Interviewer: What surface does this nanobody cover?

Designer: Mostly strands and adjoining loops on a glycolipid-binding domain-containing protein from Pedobacter. Every structure and outcome here is a prediction, with no experiment behind it.

Interviewer: The target sequence is: MEQLQPETKQINLLWEGHHYKSVENCVVTIQEKGTEITAVVIGDSGEKPFRLDYTIRTNQKWETVFFDIKSQFDDQRVELSFESDGKGNWTDHGKPLEEFKGCIDIDISLTPFTNTLPIRRLGSKLKTEQEIKVIYFDILKQRVRPNLQAYIALTDFCYQYRNINNGYEALLTVDEQGLVVVYPSRFIRGTHVESNY

The starting nanobody, numbered sequentially along its chain, is: QVQLQESGGGLVQAGGSLRVSCAASGRTSGEYEVAWFRQAPGKEREFLAAMLGRDYIAYGDSVRGRFTISRDYAKNSVDLQLDGLRPEDTAVYYCAAFLPDPEDDPGAPTIYWGQGTQVTVSS

The two are predicted to dock like this:
Amino acid sequence: MEQLQPETKQINLLWEGHHYKSVENCVVTIQEKGTEITAVVIGDSGEKPFRLDYTIRTNQKWETVFFDIKSQFDDQRVELSFESDGKGNWTDHGKPLEEFKGCIDIDISLTPFTNTLPIRRLGSKLKTEQEIKVIYFDILKQRVRPNLQAYIALTDFCYQYRNINNGYEALLTVDEQGLVVVYPSRFIRGTHVESNY
Amino acid sequence: QVQLQESGGGLVQAGGSLRVSCAASGRTSGEYEVAWFRQAPGKEREFLAAMLGRDYIAYGDSVRGRFTISRDYAKNSVDLQLDGLRPEDTAVYYCAAFLPDPEDDPGAPTIYWGQGTQVTVSS
Repeated sequence: MEQLQPETKQINLLWEGHHYKSVENCVVTIQEKGTEITAVVIGDSGEKPFRLDYTIRTNQKWETVFFDIKSQFDDQRVELSFESDGKGNWTDHGKPLEEFKGCIDIDISLTPFTNTLPIRRLGSKLKTEQEIKVIYFDILKQRVRPNLQAYIALTDFCYQYRNINNGYEALLTVDEQGLVVVYPSRFIRGTHVESNY
Repeated sequence: QVQLQESGGGLVQAGGSLRVSCAASGRTSGEYEVAWFRQAPGKEREFLAAMLGRDYIAYGDSVRGRFTISRDYAKNSVDLQLDGLRPEDTAVYYCAAFLPDPEDDPGAPTIYWGQGTQVTVSS
């Protein structure tokens, strides 16, 4: 009875959205072979309610291998689901998506979760600025496109994010798991519970 | 449009202290979230401290324990207290403000920089 038994860590958290009035419940399940993230976001785009459900799976290196996004806004429903080898080769139900070649991480506009993806994947490489290419999902405008971004660690828990295409910059703080605690003017973390199995 | 004004720089002996302040003006409803940076000649801009809400303060490793970020409600500013100054702290000190929704002002940047205040630490 001397061997460690935990094979799964689960983090169950809330985020409040301040740019759009929203609440997110995000569940991150970390296992030996990879991580699964499931979440729901309910909010208000100034005039109209929205709902977003997403699932993301990564491998052991925090490279995204699958996502499913379901959104509901302005009487429209959208569902997208892509697969990847984690090396920038994406498919939509088996059909190659050449536009997204070279994208490792994804970025979903209504949640701060996806900022964790490059932070965890790149790790100590972020002691210097790293440029990356992501699949960017503008949920409310219903657009999906490749996007160039840059990340650098300012401290162990504070990162600078930059959108290279439009010049947007932000500082954000994260916890020990790389999950956002404060994204100024956009998100703040609420309740957070960790469990081990 | 928001304008940031730093003040409080100057010349100080090694081991001394200064307080630099950052005030915002212009389109000024509410408080702005603020970070402090510095840049010495020939070096990259270095992060010093950020006040990112009531409970979230971050410090750069090189200044932890020596610099303190705080809000001064009497002056309506975000200040950086610089203690235990060393010659290598000589730099231009910049504040940066993080603004809300760019959709209210399309094309406006989401981070604004001040002009900087010089801090010079003599040996």

Does A108F weaken the interaction?

Designer: The binder's Ala108, in CDR3, has no lasting target contact. Predicted binding is essentially unaffected, so the starting design remains the baseline. Phenylalanine finds no steady partner either, and the binder's Asp101 loses its hydrogen bond to target His19.

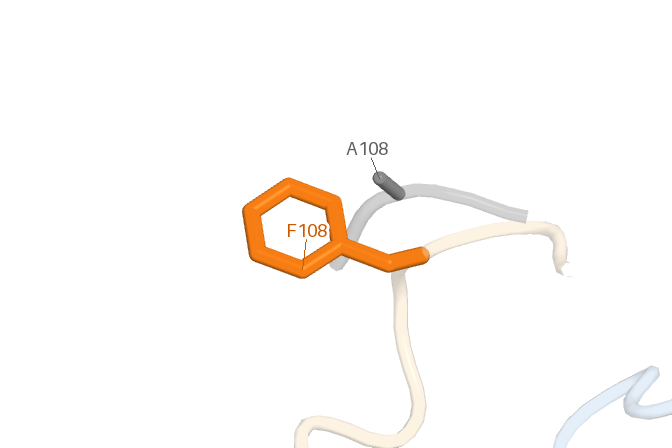
A108F, with the old side chain gray and the new orange; target residues, blue in close-ups, are too distant to appear. Each close-up shows one of several predicted models, with close polar atoms joined by dashes; the text follows the consensus of the predictions, so the two can differ.

Interviewer: How does L99P alter the interaction?

Designer: Leu99 in CDR3 also lacks a steady partner. The replacement leaves the modelled interaction about level and is not kept. Proline's backbone hydrogen-bonds to target Ser185, while binder Ala58 loses its packing against target Cys158, so gain and loss may cancel.

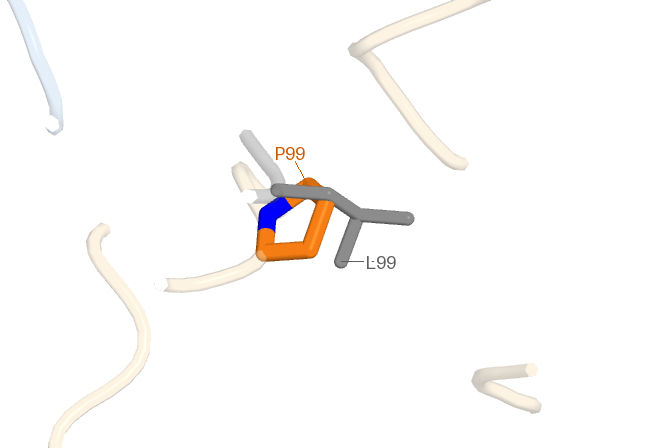
L99P, with no target residue near enough to show.

Interviewer: What happens to binding with I111A?

Designer: Ile111 in CDR3 rests against target Glu169. Predicted binding improves, and this mutant becomes the baseline. Alanine still meets Glu169, but the nanobody shifts and its Asp101 loses the bond to target His19. A smaller side chain may let it settle more comfortably.

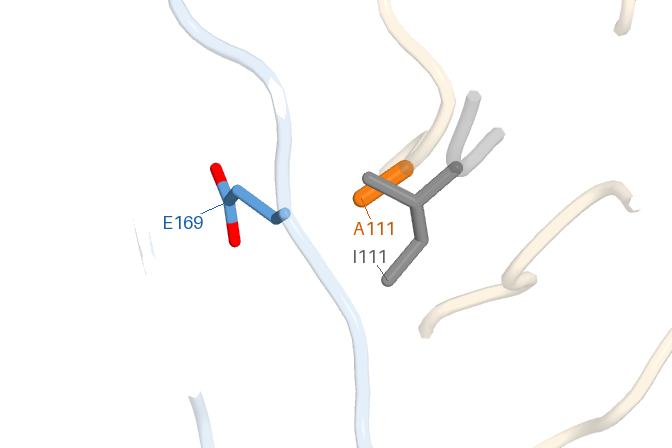
I111A beside target Glu169.

Interviewer: Does A35V+A111T weaken the interaction?

Designer: Ala35 in CDR1 grazes target Leu171, and the binder's Ala111 lies against target Glu169. Yes, the pair greatly weakens predicted binding and is dropped. No reliable bound arrangement emerges. These branched side chains might crowd the interface, but neither can be blamed individually.

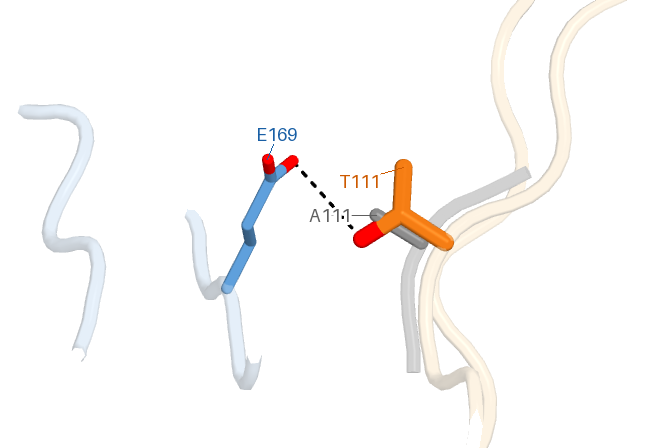
A111T beside target Glu169.

Interviewer: How does E33L+A35G change things?

Designer: In CDR1, Glu33 contacts target Pro184 and Ala35 brushes target Leu171. The computed interaction is diminished, so the baseline stands. This mutant cannot be placed with confidence, which leaves no contacts to explain the loss, and the two effects cannot be separated.

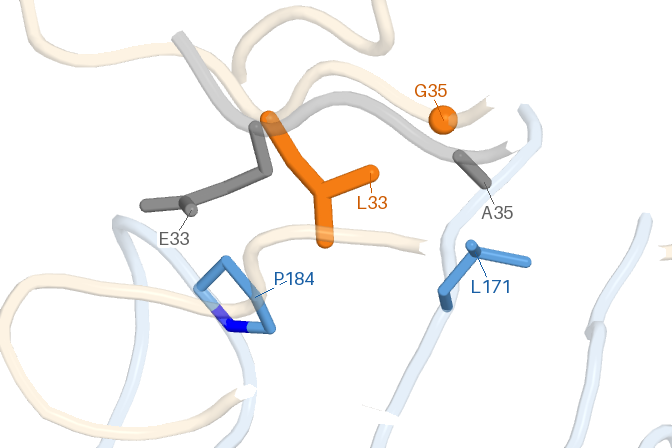
E33L+A35G with target Leu171 and Pro184.

Interviewer: What happens when the binder carries Y32D?

Designer: Tyr32 in CDR1 makes no consistent target contact. Binding is expected to stay level, and the replacement is not retained. Aspartate has no steady partner either, although neighbouring Glu33 gains contact with target Ala170. The ring seems dispensable here.

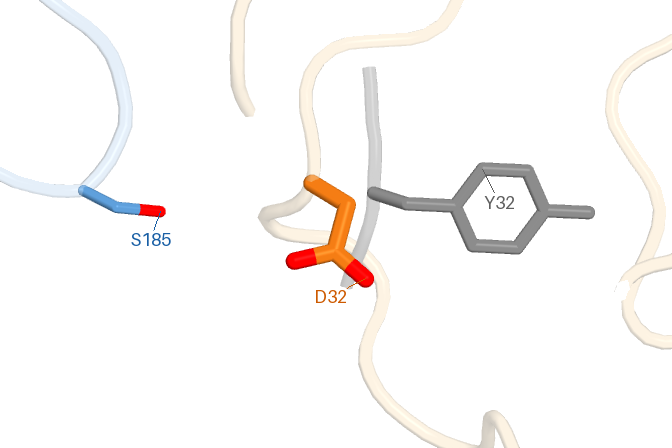
Y32D near target Ser185.

Interviewer: Does P100V weaken the interaction?

Designer: Pro100 in CDR3 sits against target Ser185. Yes, predicted binding falls sharply, so proline stays. The mutant has no dependable position on the target. Proline restricts the backbone and may hold the loop in a shape that valine cannot maintain.

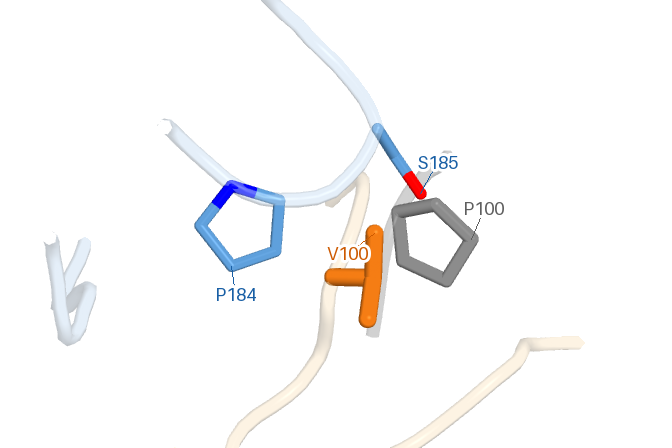
P100V with target Pro184 and Ser185.

Interviewer: Tell me how A58I alters the interaction.

Designer: Ala58 in CDR2 only skims target Cys158 in this baseline. Modelled binding is much the same, and alanine remains. Isoleucine reaches target Thr155, binder Asp101 forms a salt bridge with target Arg186, and binder Glu103 meets target His19. Extra contacts need not make a better design.

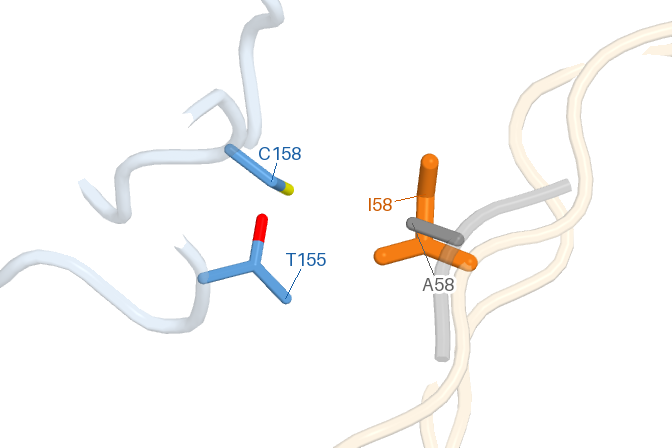
A58I with target Thr155 and Cys158.

Interviewer: What becomes of binding with T110R?

Designer: Thr110 in CDR3 leans on target Tyr168 and hydrogen-bonds to the backbone of target Glu169. Predicted binding improves, giving a new baseline. Arginine keeps the Tyr168 contact but gives up that bond.

Its neighbours now engage the target: Gly107's backbone bonds to Arg186, Ala108 meets Tyr168, and Pro109 forms a backbone-to-backbone hydrogen bond with Glu169. The benefit may come from this whole stretch sitting differently.

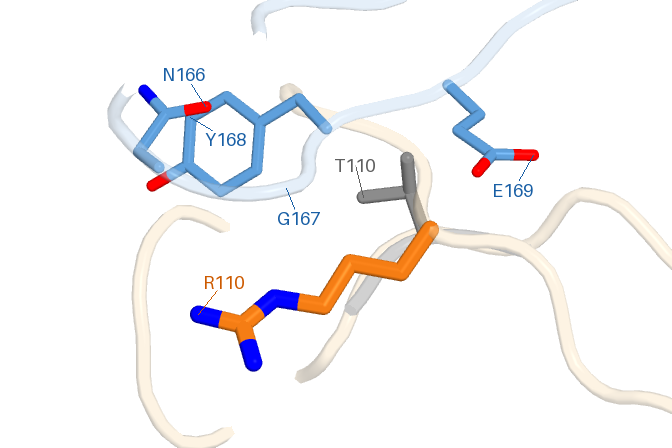
T110R with target Asn166, Gly167, Tyr168 and Glu169.

Interviewer: Does R110K weaken the interaction?

Designer: The binder's Arg110 lies against target Tyr168. No, the computed interaction is essentially unaffected, and arginine stays. Lysine only brushes the target from Asn166 through Glu169, suggesting that arginine's close packing is not essential. Their shared length or positive charge may matter more.

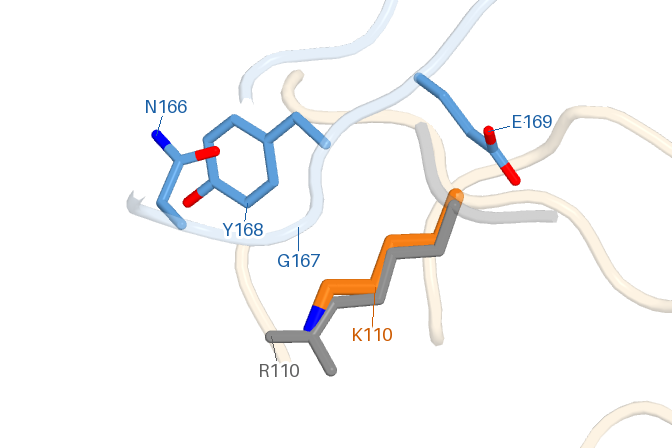
R110K alongside target Asn166 through Glu169.

Interviewer: How does A111D alter the interaction?

Designer: The binder's Ala111 touches target Glu169. The predicted interaction is greatly diminished, so alanine is retained. No trustworthy bound arrangement appears. Aspartate would put a negative charge beside the glutamate, making repulsion a plausible cause.

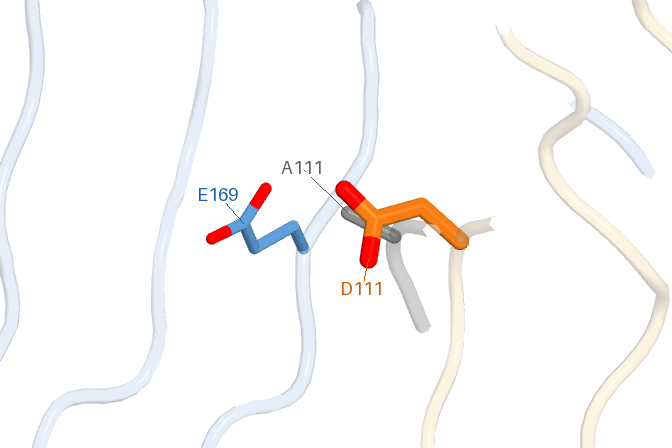
A111D beside target Glu169.

Interviewer: What happens with A108F on this baseline?

Designer: The binder's Ala108 now contacts target Tyr168. Binding is predicted to improve, and this mutant becomes the baseline. Phenylalanine also meets Tyr168, probably offering the ring a broader surface. The same replacement is neutral in the starting design, where this position has no steady partner, so its value apparently depends on how the loop sits.

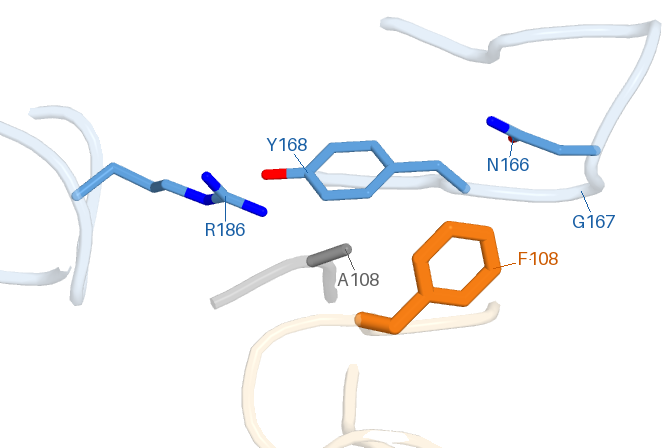
A108F with target Asn166, Gly167, Tyr168 and Arg186.

Interviewer: Does P109S weaken the interaction?

Designer: Pro109 in CDR3 bonds backbone to backbone with target Glu169. No, the modelled interaction tightens, and serine is carried forward. It preserves that bond, adds one from its side chain to Glu169's backbone, and contacts target Tyr168. These gains may outweigh the loss of a hydrogen bond from binder Arg110 to target Asn166's backbone.

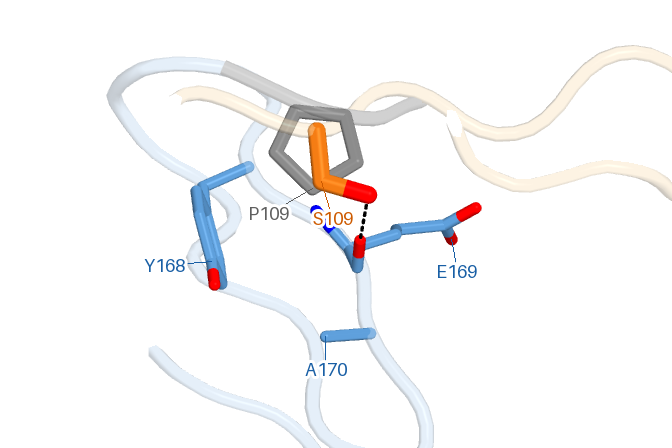
P109S with target Tyr168, Glu169 and Ala170.

Interviewer: How does E33A+P106G affect the interaction?

Designer: Glu33 in CDR1 rests on target Pro184, while Pro106 in CDR3 scarcely reaches target His19. The predicted interaction is enhanced, and both replacements join the baseline. Ala33 contacts target Leu171, and Gly106's backbone bonds to target Arg186, a partner that binder Gly107 loses.

The binder's Asp101 and Asp104 gather against target Tyr168, with Asp104 hydrogen-bonding to it, while Phe108 loses contact with target Asn166 and Gly167. Glycine may let the loop rearrange, and alanine may suit the nonpolar leucine, but neither earns separate credit.

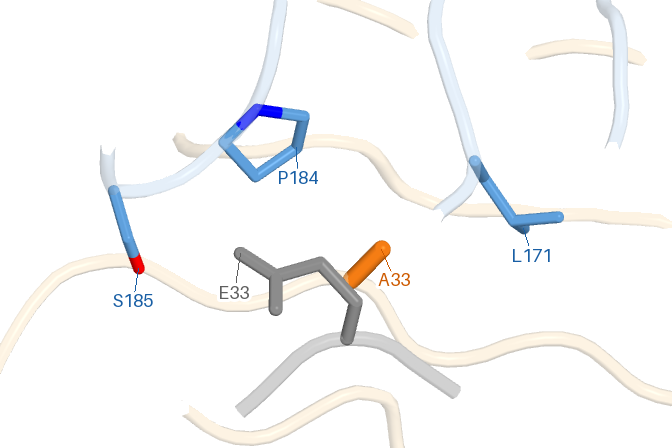
E33A with target Leu171, Pro184 and Ser185.

Interviewer: What happens to binding with L52N?

Designer: Leu52 in CDR2 nestles among target Cys158, Leu171, Leu172, Thr173 and Pro184. Predicted binding deteriorates, so leucine stays. Asparagine hydrogen-bonds to Thr173 and Leu171's backbone and touches target Val182 and Pro184. Meanwhile, binder Phe47 loses contact with target Thr155, and binder Ala58 with target Cys158. The polar bonds probably cannot repay the lost hydrophobic packing.

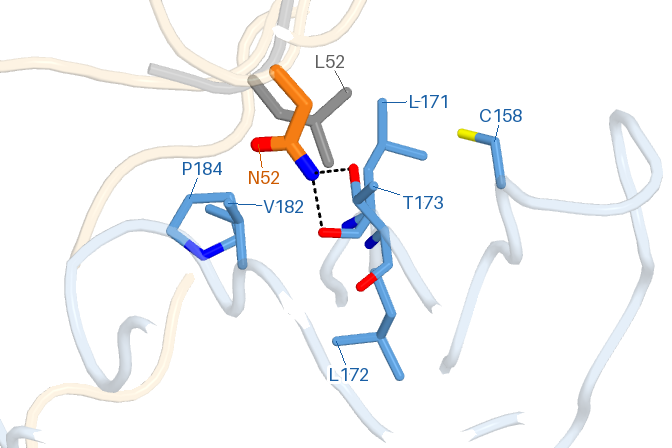
L52N with target Cys158, Leu171, Leu172, Thr173, Val182 and Pro184.

Interviewer: Which design is best overall?

Designer: The one carrying E33A+P106G+A108F+P109S+T110R+I111A. Its predicted binding is far better than the starting design's, and its interface is modelled with confidence.

Its sequence is: QVQLQESGGGLVQAGGSLRVSCAASGRTSGEYAVAWFRQAPGKEREFLAAMLGRDYIAYGDSVRGRFTISRDYAKNSVDLQLDGLRPEDTAVYYCAAFLPDPEDDGGFSRAYWGQGTQVTVSS

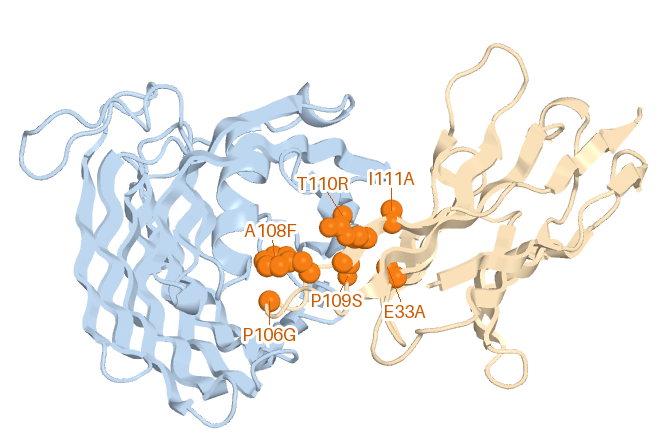
The final complex, with the target pale blue, the binder pale orange and the changed side chains as orange spheres.

Interviewer: What does this target want from a binder?

Designer: The predictions favor nonpolar cover over its strands. That means a hydrophobic side chain such as leucine at binder position 52, against the patch around target Leu171. Binder Phe47 meets target Leu154 and Thr155, Tyr56 meets target Val181 and Val182, and Phe98 spans target Glu169 through Leu171, though no mutant tests those aromatics.

They also favor CDR3 gathered around target Tyr168 and Glu169, with phenylalanine at 108 once the loop is seated, hydrogen-bonding serine at 109, arginine or lysine at 110, and small, uncharged alanine at 111. Binder Ala33 and Gly106 are supported only as a pair. In the final model, binder Asp105 also forms a salt bridge with target Lys141.

They disfavor aspartate at 111, asparagine at 52 and valine in place of Pro100, along with the pairs A35V+A111T and E33L+A35G.